# Fitting a nanobody to Mce3R

A single cysteine, flanked on its helix by an aspartate and a glutamate, marks this site on the transcriptional repressor Mce3R. The structures and binding outcomes described here are computed predictions, not measurements.

Target sequence: MHKKVDTKVEEKRVRSKSEEKRSQIIDAAGALFITDGFEKVSMEQIAKSAGVSKQTVYSHFGNKQLLFTAAIDCKCEEYDLAPNKIKQPMGCEEYLSLFSQQLSSLLISEDAIGMFRACISGAGQSEVSKLFWEAGPGKIRRQLRVYLEEQSKLGILCIENIDTAAAQLMSMIVCETQFQSLIGLPQSKSTEELKQYATQCAQLFYKAYRC

Starting nanobody: EVQLVESGGGLVQPGGSLRLSCAASGRISDFDAMAWYRQAPGKGRELVAGIIGESITNYADSVKGRFTISRDNAKNTLYLQMNSLRPEDTAVYYCAAAVYFSAIGLLSNEEEYDYWGQGTLVTVSS

Predicted complex (target, then binder):
């Protein structure tokens, strides 16, 4: 029933004035970073767009690099890709399937495609691509690596090179679907078709690496 | 299980410098965030400096411009370079690491850090 869940969610979703300003700033920053590029966006522009003072932006986020990171973290959390929230009793194959489904959905999202395009367009501006990698894809890959190492230590997976295995799974998920989206082809797969593909990637990976 | 071991603490005169090191038993490249905290007598622990990845940093206002956090993944070590030390910098300094850390918390949410060192004492005598 909605009421018990709503009570818990309402308590966690009751935002202070400070948390509301944080969300406003993150939303404004994310949009500006995608449209105008990291290098050209200023904290003053973000403050104006969010309807807050420049001092308020600095108070919440410290600097532009942290704000960029926070915007990406917020997007990743929308897809439950926060690895410190891995639930231990979930089976390995089930976890890999859920991870793959959520990553597939994130990678084809409008905001993710916009950010990847911004990084590609700005190739040669190493700061933004490095920051994006550290806050997004690299962070997700690192968390997958940590999970795979734990499953290998438990004897569930048998992996000689954990870094290679993590890259293999992520590459299968990213492959054709995201590339087509990046070059502007219309998305031809339904949400369920993408989910099924991602599950099949996880199943293939698990079959290849299970002890 | 990861162990963090701090070193480099000691007694130093005001205006002096120290470099703290934190050696990890696991790969520090597996941590989303690492940080230095400190605890002065009678006070709670407070963030001194934090780092996400290799280059995204935040500092407490009281140490900005004087302290520098860095990490060396090849040496598996986190550093804190402390310059222009003051008596109020006297504290036990702790290394902390998190497998995941939300930047929304300015690297200051103590509960998000999974691993903590035992601490190293820094004394700045007047």
């Amino acid at each position: 029933m909605h009421k018990k869940v709503d009570t818990k969610v309402e308590e966690k979703r009751v935002r202070s004035k400070s948390e509301e300003k944080r969300s406003q700033i993150i939303d404004a920053a994310g949009a500006l970073f995608i449209t105008d590029g990291f290098e050209k966006v200023s904290m003053e522009q973000i403050a104006k767009s969010a309807g807050v003072s420049k001092q308020t932006v600095y108070s919440h986020f410290g600097n532009k690099q942290l704000l960029f990171t926070a915007a990406i973290d917020c997007k990743c959390e929308e897809y439950d890709l926060a690895p410190n929230k891995i639930k231990q009793p979930m089976g390995c194959e089930e976890y890999l399937s859920l991870f793959s489904q959520q990553l597939s959905s994130l990678l084809i999202s409008e905001d993710a495609i916009g950010m990847f395009r911004a990084c590609i367009s700005g190739a040669g501006q190493s700061e933004v691509s490095k920051l994006f990698w550290e806050a997004g894809p690299g962070k997700i890959r690192r968390q997958l690596r940590v999970y795979l190492e734990e499953q290998s230590k438990l004897g569930i997976l048998c992996i000689e090179n954990i870094d290679t295995a993590a890259a293999q799974l992520m590459s299968m998920i990213v492959c054709e679907t995201q590339f087509q989206s990046l070059i502007g082809l219309p998305q031809s797969k339904s949400t369920e078709e993408l989910k099924q593909y991602a599950t099949q990637c996880a199943q293939l990976f698990y079959k290849a690496y299970r002890c | 299980e990861v162990q963090l071991v701090e070193s480099g603490g000691g007694l130093v005169q005001p205006g002096g410098s120290l470099r703290l090191s934190c050696a990890a038993s696991g790969r520090i490249s597996d941590f989303d965030a690492m940080a230095w905290y400190r605890q002065a007598p009678g006070k709670g622990r407070e963030l001194v400096a934090g780092i996400i990845g290799e280059s995204i940093t935040n500092y407490a206002d009281s140490v900005k411009g004087r302290f520098t956090i860095s990490r060396d993944n090849a040496k598996n070590t986190l550093y804190l370079q402390m310059n222009s030390l003051r008596p109020e910098d006297t504290a036990v300094y702790y290394c902390a690491a998190a497998v995941y850390f939300s930047a929304i918390g300015l690297l200051s949410n103590e509960e998000e850090y999974d691993y903590w060192g035992q601490g190293t004492l820094v004394t700045v005598s007047s």

Numbering is sequential along each chain, without an antibody scheme. The binder's CDR1 loop initially pairs aspartates with target K139, R142 and R145, CDR2 lies against target L66, and CDR3 runs along the helix bearing that cysteine, C74.

## The CDR3 tip and neighbouring CDR2

The mutation L106W, in CDR3, yields a binder predicted to hold Mce3R more tightly. Leucine rests against target H60 and F61, whereas tryptophan lies against R22 and H60. Its broad ring plausibly suits the arginine's flat, charged end. Elsewhere, binder S55 and I104 gain backbone hydrogen bonds to target E134 and R22, respectively, although binder Y100 loses contacts with target E77 and K139. W106 is carried forward.

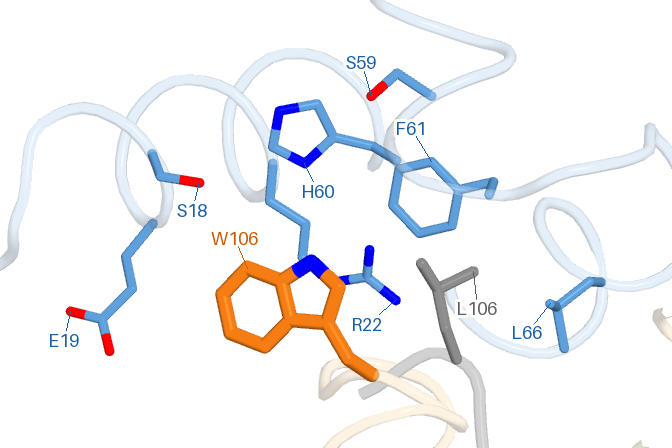
L106W beside target R22, H60 and F61, with the old side chain gray, the new one orange and target residues blue. Each close-up shows one of several predicted models, with close polar atoms joined by dashes; the text follows the consensus of the predictions, so the two can differ.

What I56L produces, in CDR2, is weaker predicted binding. Both isomers touch target Q65, L66 and T69, but leucine misses L131, and binder S55 and T57 lose backbone hydrogen bonds. Where the side chain branches seems to matter, so I56 stays.

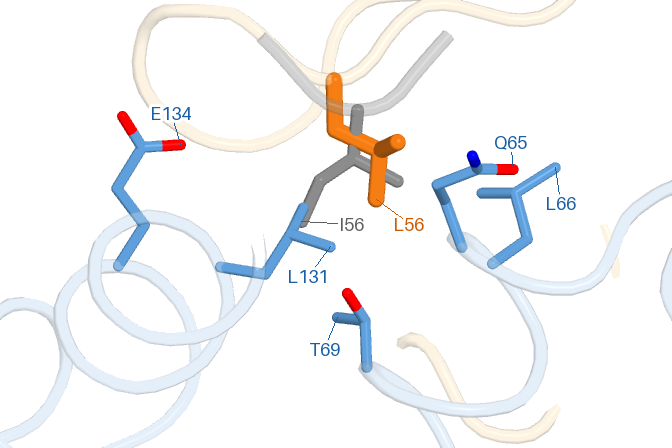
I56L among target Q65, L66, T69 and L131.

If G105Q is introduced into CDR3, binding is expected to stay about the same. Glycine makes a backbone hydrogen bond to target R22, while glutamine only grazes that residue. The longer polar side chain apparently adds little and is not kept.

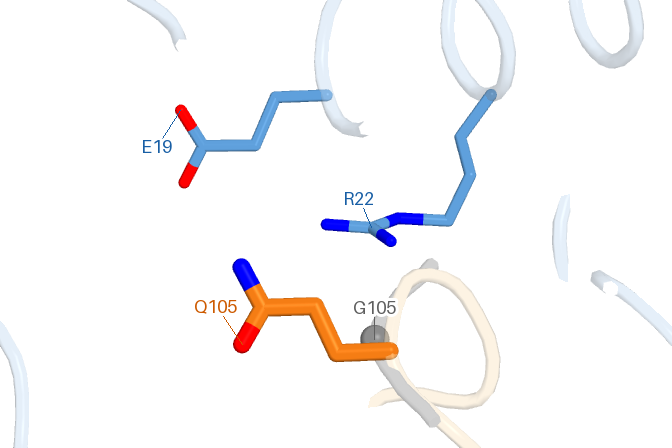
G105Q with target E19 and R22.

With I52S, I104A and W106Q together, predicted affinity moves downward. In CDR2, position 52 has only faint contacts before and after. In CDR3, A104 gives up packing against target I26, D73 and C74, Q106 loses target H60, and nearby A103 leaves target T69 and A70. Lost nonpolar surface is a likely cause, but this candidate cannot assign blame to any single mutation. None is retained.

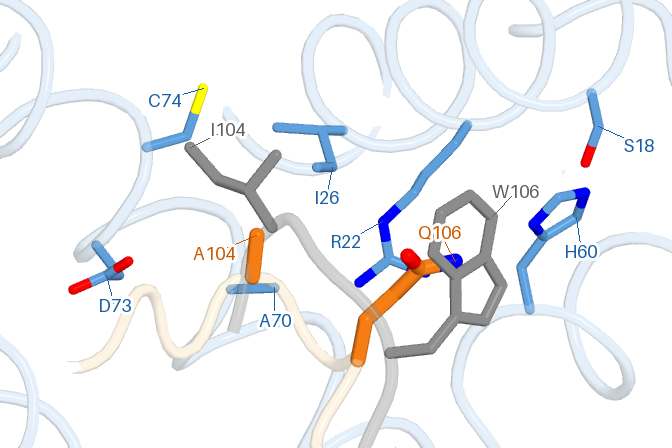
I104A and W106Q with target R22, I26, H60, D73 and C74.

## CDR3 and its acidic flank

Combining G105Y, N109D and E111K yields a tighter binder in the prediction. Y105 preserves glycine's backbone hydrogen bond to target R22, while binder positions 109 and 111 make no lasting target contact before or after. The contacts do not explain the gain, and all three mutations go forward as a group.

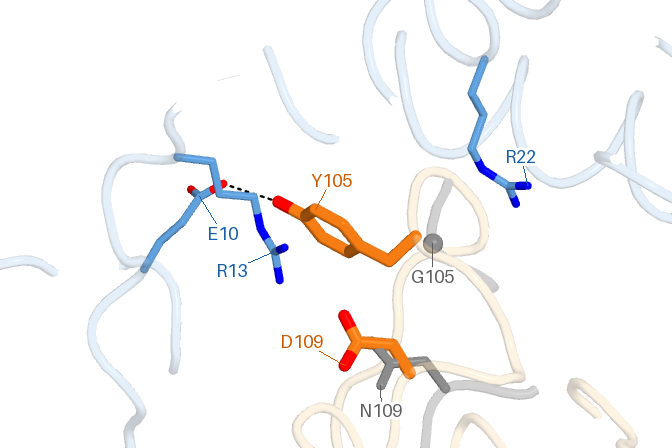
G105Y and N109D with target E10, R13 and R22.

What E112R brings is stronger computed binding. Neither glutamate nor arginine consistently touches the target here, but binder D32 recovers a salt bridge with target K139. The charge reversal may therefore act indirectly, perhaps through loop shape or overall electrostatics. R112 joins the best design so far.

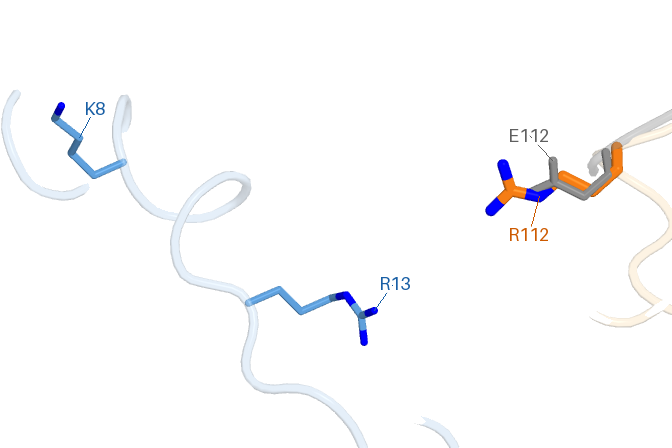
E112R with target K8 and R13.

If I104A is introduced alone, binding is predicted to weaken. Isoleucine fits against target I26, D73, C74 and E77, whereas alanine keeps only the backbone hydrogen bond to R22. Because that bond survives, the loss points to side-chain packing. I104 stays.

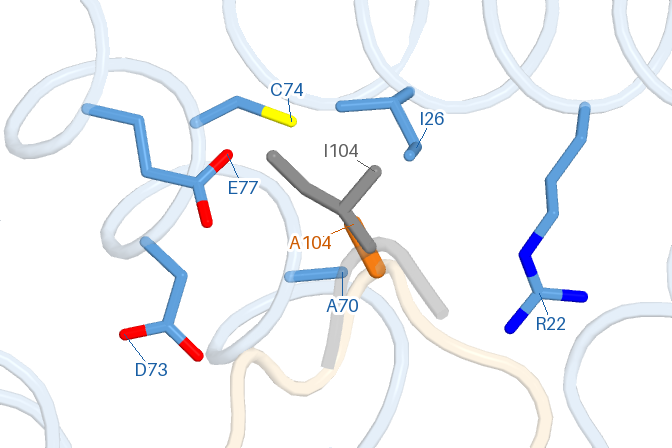
I104A among target R22, I26, D73, C74 and E77.

## CDR2 around target L66

For N58T, predicted affinity shows no clear movement. Asparagine leans on target L66, threonine scarcely reaches it, and binder I56 loses its contact with target T69. These particular contacts appear to count for little, but with nothing gained, N58 remains.

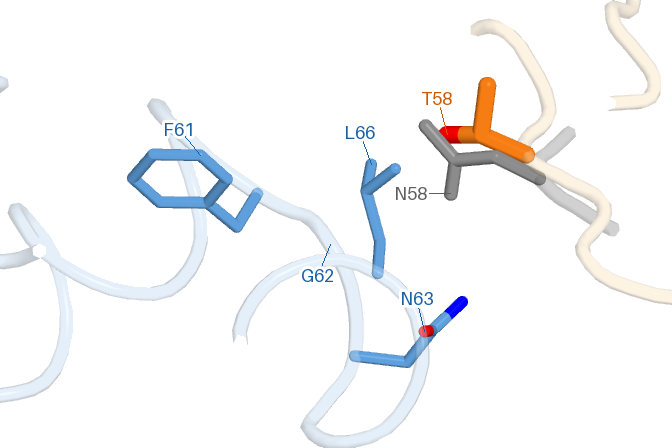
N58T near target F61, N63 and L66.

I52H yields a binder with a looser predicted hold. Isoleucine merely brushes target L66, T69 and E134. Histidine settles against L66, while binder I56 loses target T69. That same loss is tolerated with N58T, so it is an incomplete explanation. A polar ring may simply suit this nonpolar spot poorly, and I52 is retained.

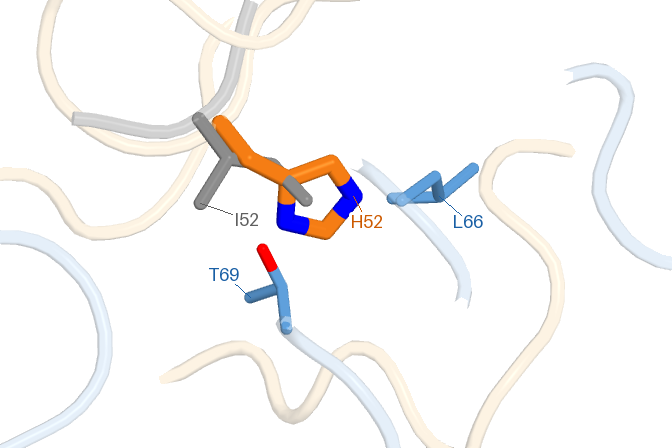
I52H beside target L66 and T69.

## CDR3 along the target helix, and the CDR1 edge

The result of Y100N is weaker modelled binding. Tyrosine spans target A82, P83, K139 and Q143, while asparagine only skims P83, N84 and Q143. Binder D32 also loses its salt bridge to target K139. An aromatic ring probably covers the stretch between target loop and helix as a small amide cannot, so Y100 stays.

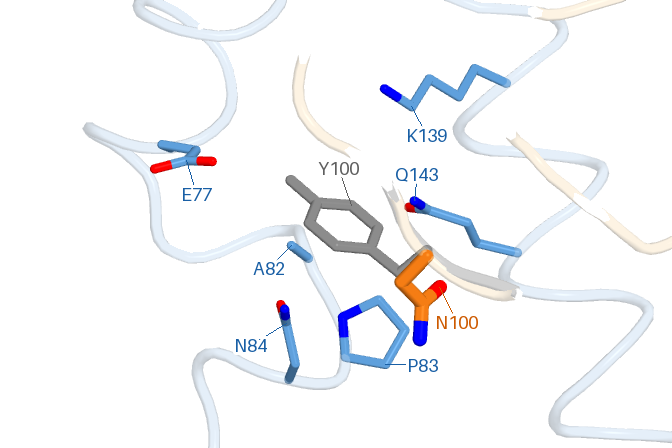
Y100N with target A82, P83, N84, K139 and Q143.

If S102Y is introduced, binding is expected to weaken greatly. Serine tucks against target D73 and hydrogen-bonds to E77. The tyrosine candidate cannot be placed reliably on the target, so its contacts are unknown. Crowding is a reasonable guess, and the mutation is dropped.

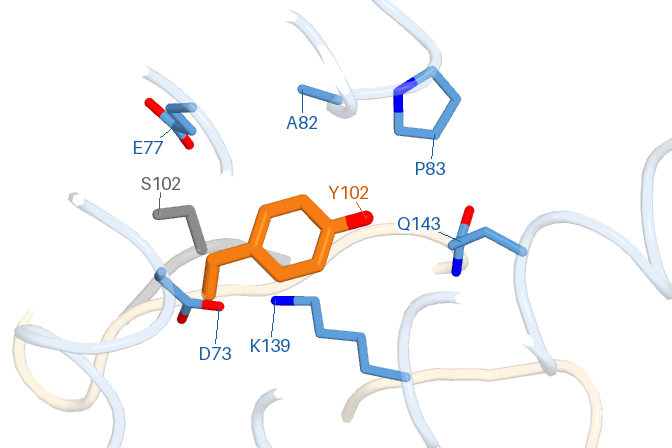
S102Y laid onto the earlier design's pose, near target D73, E77 and K139.

With A103G, predicted affinity falls steeply. Alanine nestles against target T69 and A70 and makes backbone hydrogen bonds to R22 and D73. Glycine retains only the D73 bond, and binder S102 loses its packing against that residue. Removing the methyl group probably both leaves a gap and loosens the loop. A103 is kept.

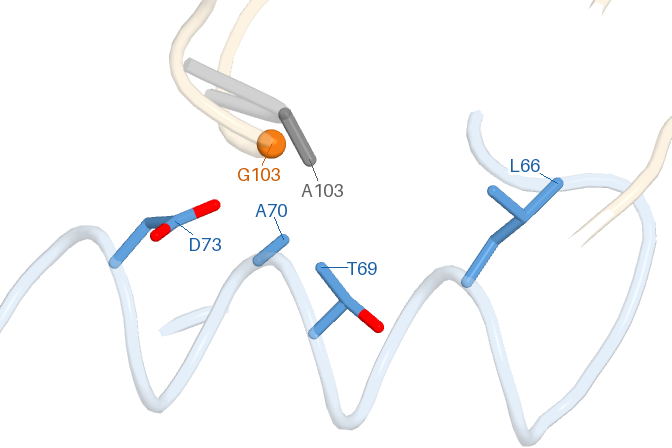
A103G beside target T69, A70 and D73.

A103Y, applied to the best design so far, yields a weaker predicted binder. Tyrosine keeps target T69 and the backbone bond to D73, reaches A135 and K139, and hydrogen-bonds to R142. However, it gives up target A70 and the R22 bond, and binder S102 and I104 no longer pack against target D73. Taken with glycine, this suggests that alanine's close fit matters more than extra reach. Alanine again stays.

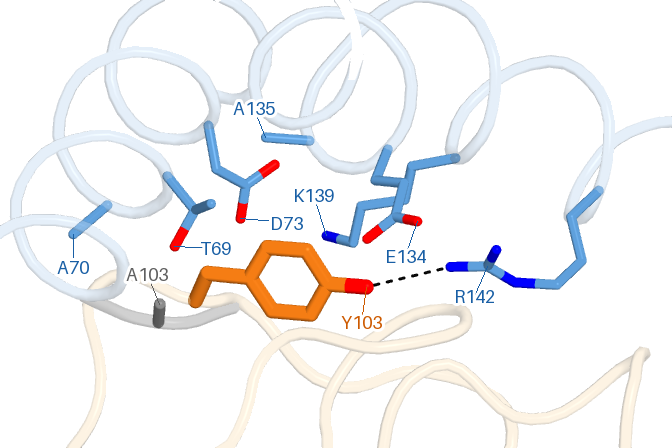
A103Y among target T69, D73, A135, K139 and R142.

What D30R produces, over in CDR1, is weaker computed binding. Aspartate forms a salt bridge with target R145 and touches V146, whereas arginine sets a positive charge beside R145. Binder R27 also loses its salt bridge to target D163. New hydrogen bonds from binder R27 and S29 apparently cannot offset the poorer charge match, so D30 remains.

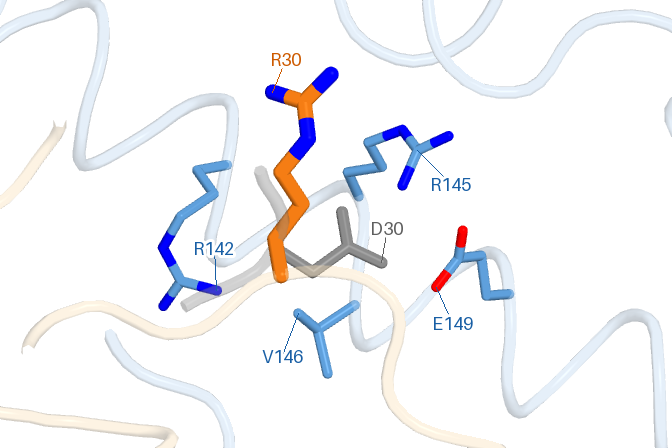
D30R with target R142, R145, V146 and E149.

If S102H is introduced into CDR3, predicted binding weakens sharply. Histidine trades serine's hydrogen bond to target E77 for one to D73 and presses against C74 and E77. Meanwhile, binder A103 loses target T69, and binder I104 loses target I26 and D73. A ring here seems to displace its neighbours, which also fits the tyrosine result. Serine stays.

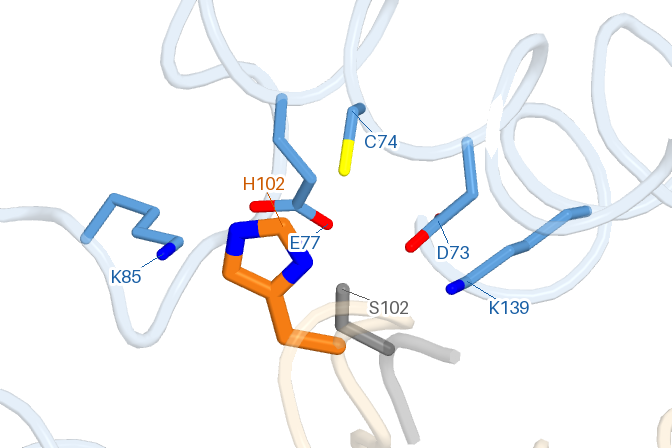
S102H beside target D73, C74 and E77.

For I104N, the predicted direction is far downward. Asparagine keeps the backbone bond to target R22 and the contact with C74, and it hydrogen-bonds to E77, but isoleucine's packing against I26 and D73 disappears. Burying an amide costs favorable interactions with water, which may explain why it fares worse than alanine. The mutation is discarded.

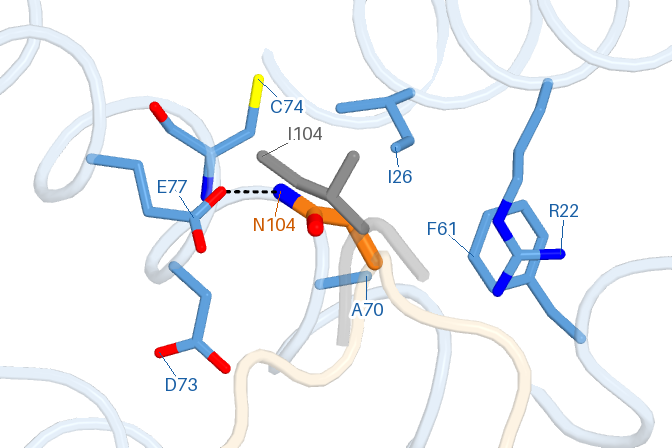
I104N among target R22, I26, D73, C74 and E77.

## The whole interface

The best design overall carries L106W, G105Y, N109D, E111K and E112R. It is predicted to bind far better than the starting nanobody, with a confidently modelled interface.

Final sequence: EVQLVESGGGLVQPGGSLRLSCAASGRISDFDAMAWYRQAPGKGRELVAGIIGESITNYADSVKGRFTISRDNAKNTLYLQMNSLRPEDTAVYYCAAAVYFSAIYWLSDEKRYDYWGQGTLVTVSS

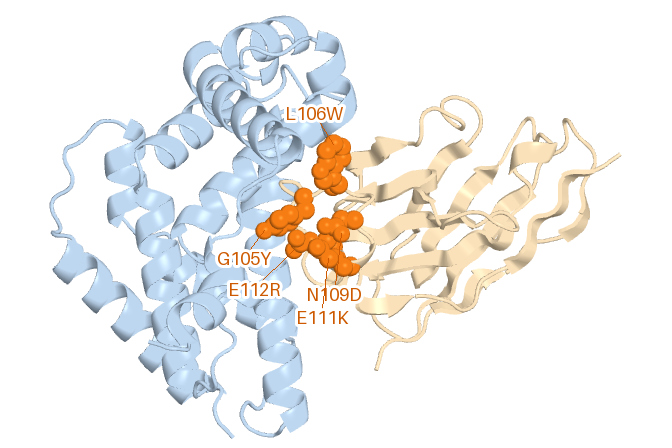
The final complex, with Mce3R pale blue, the nanobody pale orange and side chains that differ from the start as orange spheres.

The predictions favor a CDR3 fitted closely to the target helix around C74. That means a small hydrogen-bonding serine at binder position 102, alanine at 103 and a branched hydrophobic isoleucine at 104. Aromatic residues suit either side, with binder Y100 against target A82 and P83, and binder W106 against target R22 and H60. The changes at binder positions 105, 109 and 111 are favored as a group, and R112 helps without a steady contact.

In the other loops, the predictions favor an acidic binder residue 30 facing target R145 and isoleucines at binder positions 52 and 56, while position 58 tolerates threonine. The changes most strongly disfavored in the binder are rings at 102, glycine at 103 and a polar amide at 104. At this site, a new hydrogen bond is not expected to make up for disturbed packing in the middle of CDR3.